Student: The target is a tautomerase enzyme from Hyphomicrobiales: MPVTRIVTGDWARGREIEVIEAVQSAMLAALKIPDWDRDVTVDTYSDTQRIVPTGRSQRFTRVEITMFAGRSIETKRSLYKTLVQNLAALGVPELEIKIVLNEQPLENWGVRGGLPASEIELSFKVDIYSDNRAGAFTIRKRPYRHNRRTADFA

The starting minibinder is: PPSPEEAAEEAAFAAAVARALGPGSPAGQLFRMTDEEYLEFLEALEKEAKSPAELNYIRKIRRKFEEILRRRGTAGEKQDAKIMILNGIIFRPQ

All structures and binding effects here are computed predictions, not experimental results.

What does the binder substitution Lys47Glu do in the first round?

Tutor: Lys47, in helix 3, has no lasting contact with the target. Predicted binding is essentially unchanged, so the starting design remains the running best. Glutamate finds no partner either, which probably explains why reversing the charge matters little.

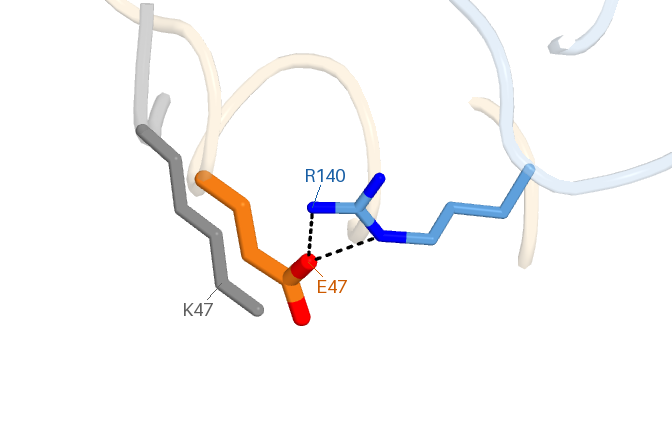
Lys47Glu near target Arg140, with the old side chain gray, the new one orange and the target blue. These views use one predicted model apiece and draw its polar contacts as dashes; the description keeps to bonds found in a majority of the models.

Student: What about Ile90Leu with Arg92Pro?

Tutor: Ile90, in helix 5, rests against target Phe68, Leu106, Val111, Ala117 and Ile120, while loop residue Arg92 grazes target Trp36. The pair is predicted to boost binding and is carried forward. Leu90 lies against target Phe68 and Ile120, and Pro92 brushes target Trp36 and Arg112. Leucine may fit this hydrophobic patch better, or proline may steady the loop; their effects can't be separated.

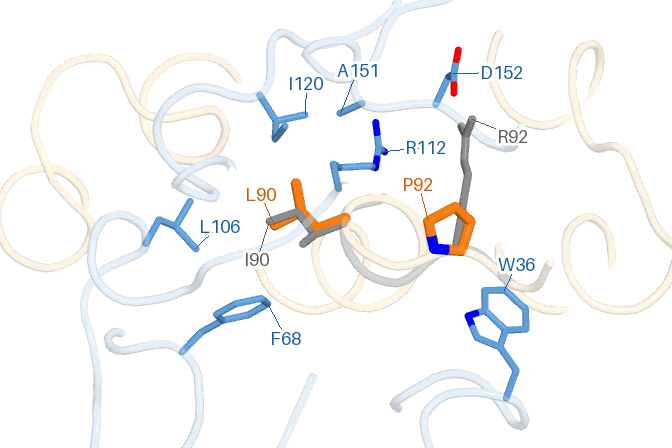
Ile90Leu and Arg92Pro with target Trp36, Phe68, Arg112 and Ile120.

Student: How does Asn87Gln fare?

Tutor: Asn87, in helix 5, hydrogen-bonds to the backbone of target Met1 and touches target Ile33 and Phe68. Predicted binding is sharply reduced, and the substitution is dropped. No reliable bound arrangement emerges, so perhaps the longer amide is hard to accommodate in this version of the binder.

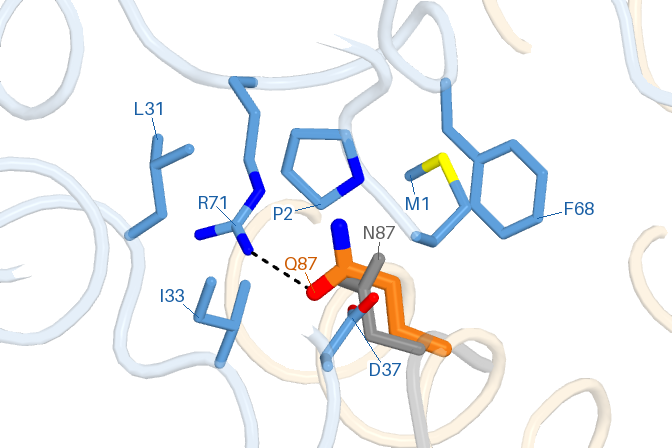
Asn87Gln with target Met1, Ile33 and Phe68.

Student: And Ile83Asn together with Met84Gln?

Tutor: Both are in helix 5, where Ile83 contacts target Phe68, Gly70 and Arg71, and Met84 lies along target Lys32. This design is far inferior by the score and is set aside. Its placement on the target is uncertain. Trading two hydrophobic side chains for polar amides plausibly weakens the helix's packing.

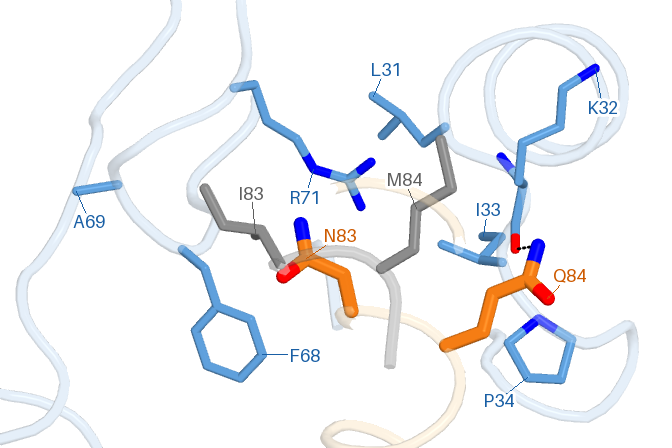
Ile83Asn and Met84Gln with target Lys32, Phe68 and Arg71.

Student: What happens when Phe13Tyr, Ala27Leu and Asn87Gln come together?

Tutor: Phe13, in helix 1, has no stable target contact, Ala27 in helix 2 skims target Leu106, and Asn87 still bonds to target Met1. The modelled interface improves, making this the running best. Tyr13 stays unengaged, Leu27 reaches target Leu122, and Gln87 hydrogen-bonds to target Arg71 and the backbones of Leu31 and Lys32. Since Asn87Gln alone fares badly, its effect seems to depend on the accompanying substitutions, possibly on the extra hydrophobic contact from Leu27.

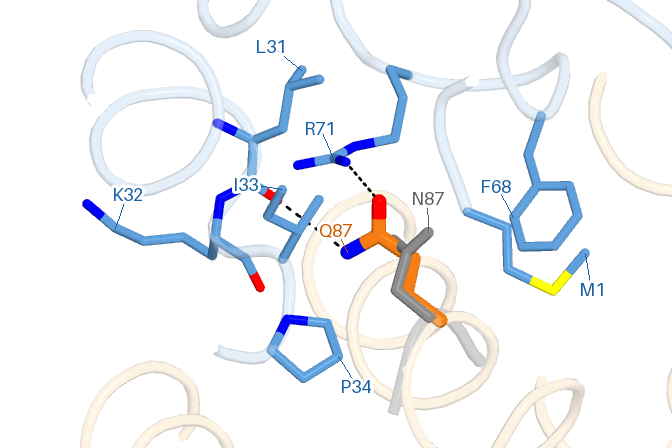
Asn87Gln with target Leu31, Lys32 and Arg71.

Student: What comes of Leu27Lys with Glu43Lys?

Tutor: Leu27 leans on target Leu122, while Glu43 in helix 3 has no regular partner. The variant is predicted to bind more weakly and isn't kept. The binder shifts, Lys27 hydrogen-bonds to the backbone of target Ala69, and Lys43 remains free. A charge probably suits the surface around target Leu122 poorly, though position 43 may contribute.

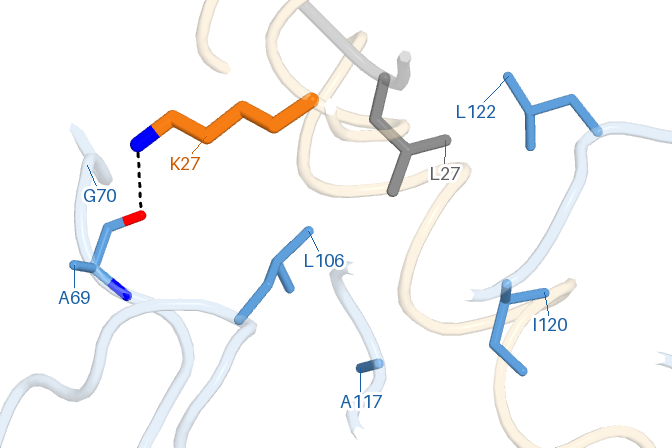
Leu27Lys with target Ala69, Leu106, Ile120 and Leu122.

Student: How about Gln29Thr?

Tutor: Gln29, in helix 2, makes no persistent target contact at this stage. Predicted binding holds about level, and the running best stands. Threonine is likewise unengaged, which may be why the swap is tolerated.

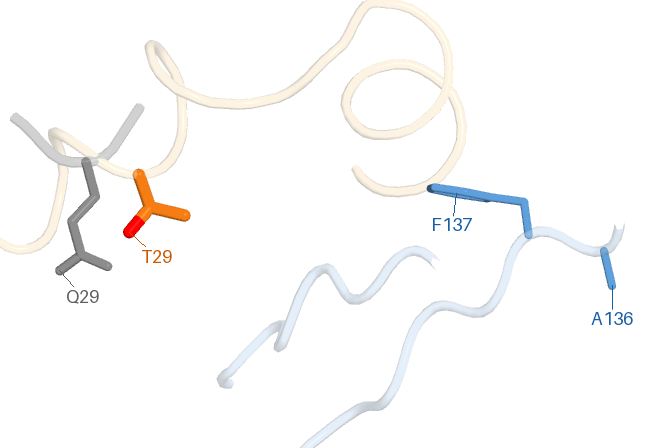
Gln29Thr near target Ala136 and Phe137.

Student: What do Ala20Arg and Leu90Gln do?

Tutor: Ala20, in helix 1, touches target Ala69 and shares a backbone hydrogen bond with target Leu106. Leu90 sits against target Phe68 and Ile120. The pair is predicted to diminish binding greatly and is discarded. There is no dependable bound structure to inspect. Arginine could crowd a small site, glutamine could put a polar group on a hydrophobic patch, or both.

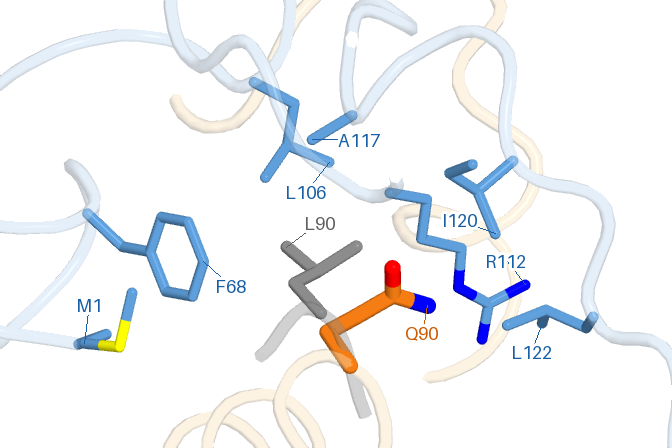
Leu90Gln with target Phe68, Ala117 and Ile120.

Student: And Gly88Leu?

Tutor: Gly88, in helix 5, only grazes target Pro34 and Trp36. Predicted binding is improved, so leucine joins the running best. It settles against target Trp36, likely covering aromatic surface that glycine cannot reach. Next door, binder Gln87 gains a hydrogen bond to the backbone of target Met1 and loses those to Leu31 and Arg71.

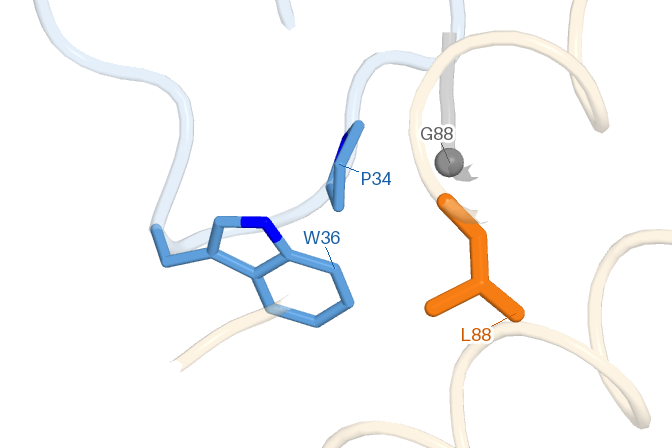
Gly88Leu with target Pro34 and Trp36.

Student: How does the round with Leu90Ser and Pro92Tyr go?

Tutor: Leu90 now contacts target Phe68, Ala117 and Ile120, and Pro92 lightly touches target Trp36. The modelled interface deteriorates, so neither is retained. The binder moves, with Tyr92 lying against target Trp36 and hydrogen-bonding to Asp37, while Ser90 hardly reaches its patch. The lost leucine packing probably outweighs whatever tyrosine adds.

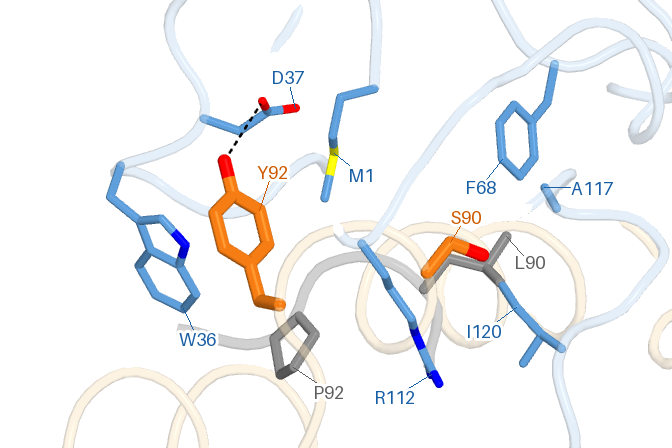
Leu90Ser and Pro92Tyr with target Trp36, Asp37, Phe68 and Ile120.

Student: What about Gln79Ala?

Tutor: Gln79, in helix 5, has no sustained contact with the target. The alanine variant is predicted to bind more tightly and becomes the running best. Ala79 has no partner either, but elsewhere binder Val17 meets target Gly70, binder Leu21 meets target Ala69, and binder Asp80 gains a hydrogen bond to target Ser72, while some other hydrogen bonds lapse. The benefit looks indirect, perhaps arising from alanine's preference for helices.

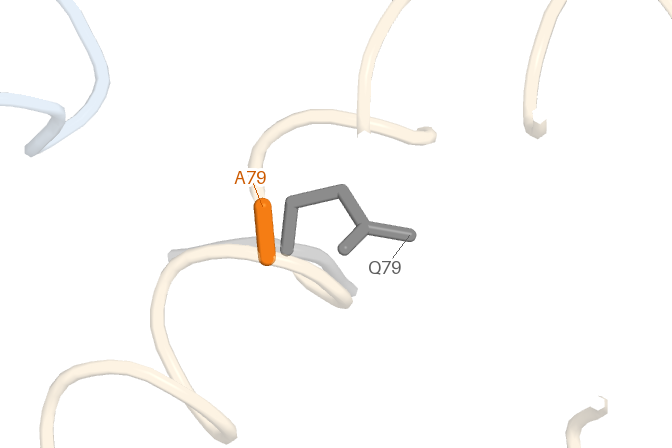
Gln79Ala, with no target residue close enough to draw.

Student: What does Leu27Met do?

Tutor: Leu27 now nestles among target Leu106, Ile120 and Leu122. Methionine is predicted to diminish binding greatly, so leucine stays. Met27 touches the same residues, so those contacts don't explain the drop. Elsewhere, binder Leu21, Phe41 and Glu48 lose contact with target Ala69, Leu122 and Phe124 respectively, suggesting that branched leucine helps seat the neighbouring helices.

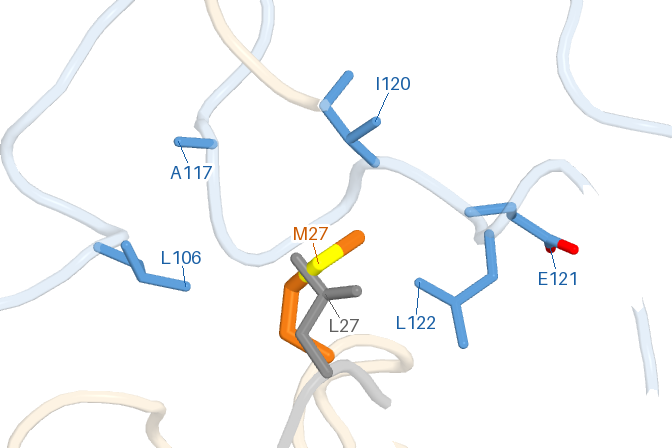
Leu27Met with target Leu106, Ile120 and Leu122.

Student: How do Ile83Asn and Met84Gln fare on this running best?

Tutor: Ile83 still rests on target Phe68, Gly70 and Arg71, and Met84 on target Lys32. Predicted binding is reduced, less severely than before, and the pair is again rejected. Gln84 still touches target Lys32. Asn83 keeps target Arg71 and hydrogen-bonds to the backbone of Ala69, but both it and binder Phe91 lose target Phe68. The new bond probably cannot repay that lost packing.

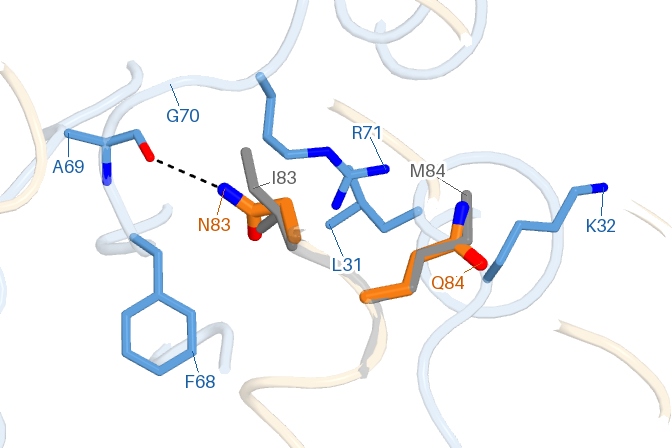
Ile83Asn and Met84Gln with target Lys32, Phe68, Ala69 and Arg71.

Student: And Phe41Met?

Tutor: Phe41, in helix 3, lies against target Leu122 and Phe124. The variant is inferior by the score, so phenylalanine remains. Met41 holds on to target Phe124 and reaches Ile139 but gives up Leu122. A broad, rigid ring may span this surface better than a flexible chain.

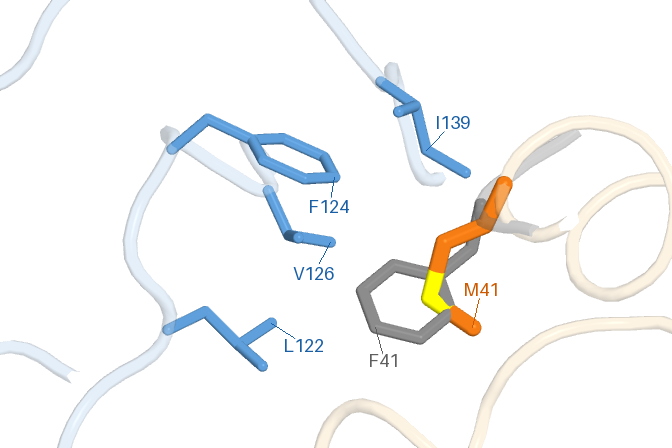
Phe41Met with target Leu122, Phe124 and Ile139.

Student: What happens with Ile89Leu?

Tutor: Ile89, in helix 5, hydrogen-bonds through its backbone to target Arg112. Predicted binding is about the same, and isoleucine is kept. Leu89 preserves that bond, as might be expected of a backbone interaction. It also touches target Phe153, a gain possibly offset by binder Glu48 leaving target Phe124.

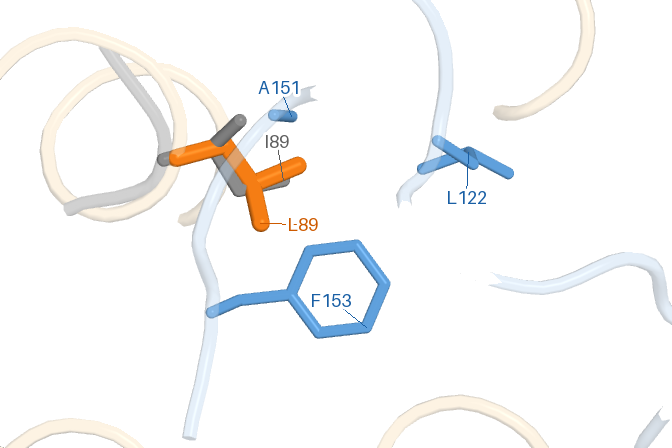
Ile89Leu with target Leu122, Ala151 and Phe153.

Student: What does Lys47Glu do in the present design?

Tutor: Lys47 still lacks a regular target partner. Once again predicted binding is effectively unchanged, and the running best stands. Glu47 makes no lasting contact, so this position appears indifferent to which charge it carries.

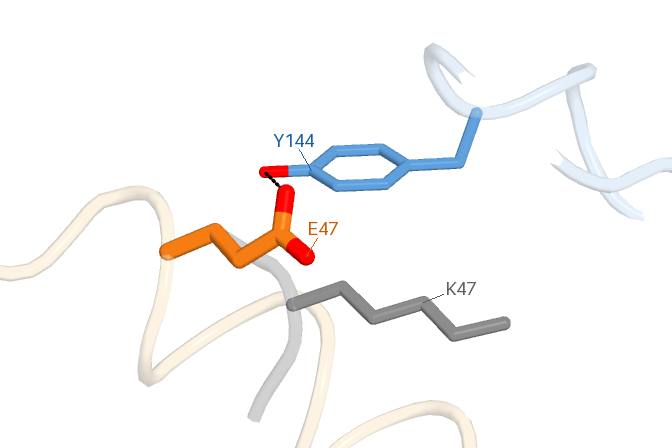
Lys47Glu near target Tyr144.

Student: How about Arg32Leu, Gln87Asn and Leu88Ala together?

Tutor: Binder Arg32, in helix 2, has no stable contact. Gln87 touches target Met1, Ile33, Pro34 and Phe68, and Leu88 touches target Trp36. The design is comparable by the score and isn't adopted. Leu32 stays free, Asn87 contacts target Pro34 and hydrogen-bonds to the backbone of Met1, and Ala88 still reaches target Trp36. The smaller residues seem adequate here, although gains and losses could be cancelling.

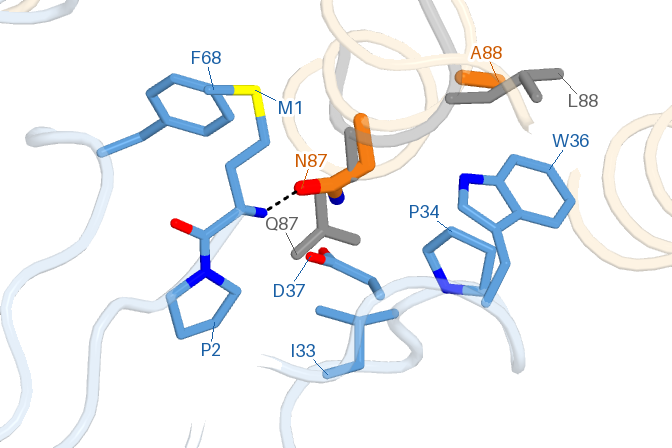
Gln87Asn and Leu88Ala with target Met1, Pro34 and Trp36.

Student: What comes of Leu90Val with Phe91Lys?

Tutor: Leu90 covers target Phe68, Ala117 and Ile120. Phe91, in the following loop, fits among target Met1, Phe68, Trp109 and Val111, with its backbone hydrogen-bonded to target Trp36. The modelled interface deteriorates severely, and both are dropped. Val90 now meets target Met1 and Lys91 meets target Phe153, away from their former partners. Shortening one hydrophobic side chain and replacing the other with a charge likely dislodges this segment.

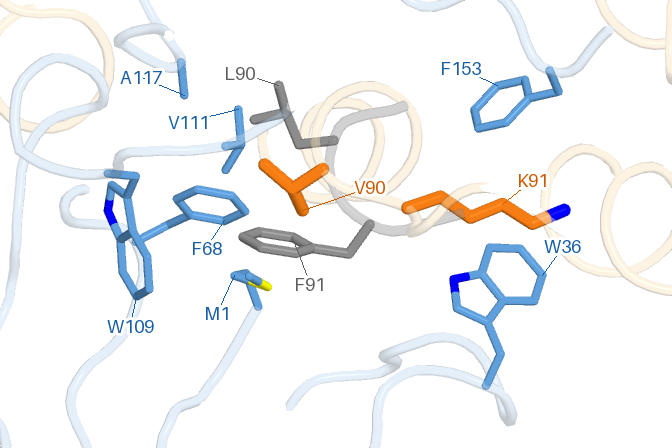
Leu90Val and Phe91Lys with target Met1, Phe68, Trp109, Val111 and Phe153.

Student: Which design comes out best overall?

Tutor: It is the one reached with Gln79Ala, which also carries Phe13Tyr, Ala27Leu, Asn87Gln, Gly88Leu, Ile90Leu and Arg92Pro. It is predicted to bind far more tightly than the start, and its interface is modelled with confidence.

Its sequence is: PPSPEEAAEEAAYAAAVARALGPGSPLGQLFRMTDEEYLEFLEALEKEAKSPAELNYIRKIRRKFEEILRRRGTAGEKADAKIMILQLILFPPQ

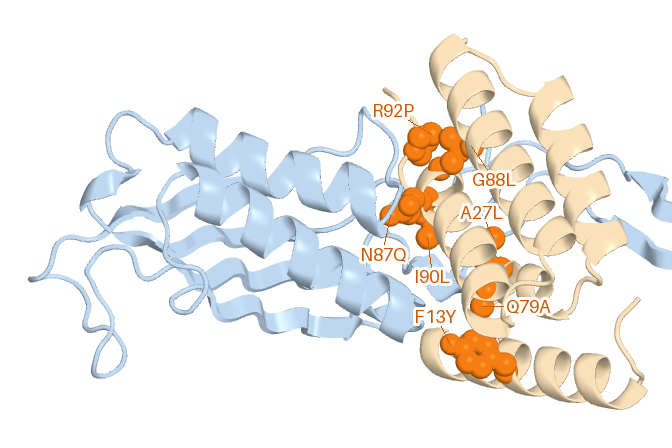
The whole final complex, with the target pale blue, the binder pale orange and side chains that differ from the start as orange spheres.

Student: So what does this target want from a binder?

Tutor: The predictions favor hydrophobic packing around target Phe68, supplied by isoleucine at binder position 83, leucine at 90 and phenylalanine at 91, though these positions change only alongside others. A second hydrophobic surface, spanning target Leu106, Ile120, Leu122 and Phe124, favors leucine at 27 and an aromatic ring at 41. Beside target Trp36, leucine at 88 is preferred to glycine, and alanine may suffice. Position 87 takes asparagine or glutamine, depending on the rest of the binder.

The best model also has polar anchors whose residues are never substituted: binder Asp80 forms a salt bridge with target Arg71 and hydrogen bonds with Ser72 and Thr75, and binder Tyr57 bonds to the backbone of target Lys32.

The predictions argue against polar or charged replacements at binder positions 27, 83, 90 and 91, and even against methionine at 27 or 41, so shape seems to matter as well as hydrophobicity. Substitutions outside the contact surface often do little, but alanine at 79 is favored without any steady contact of its own.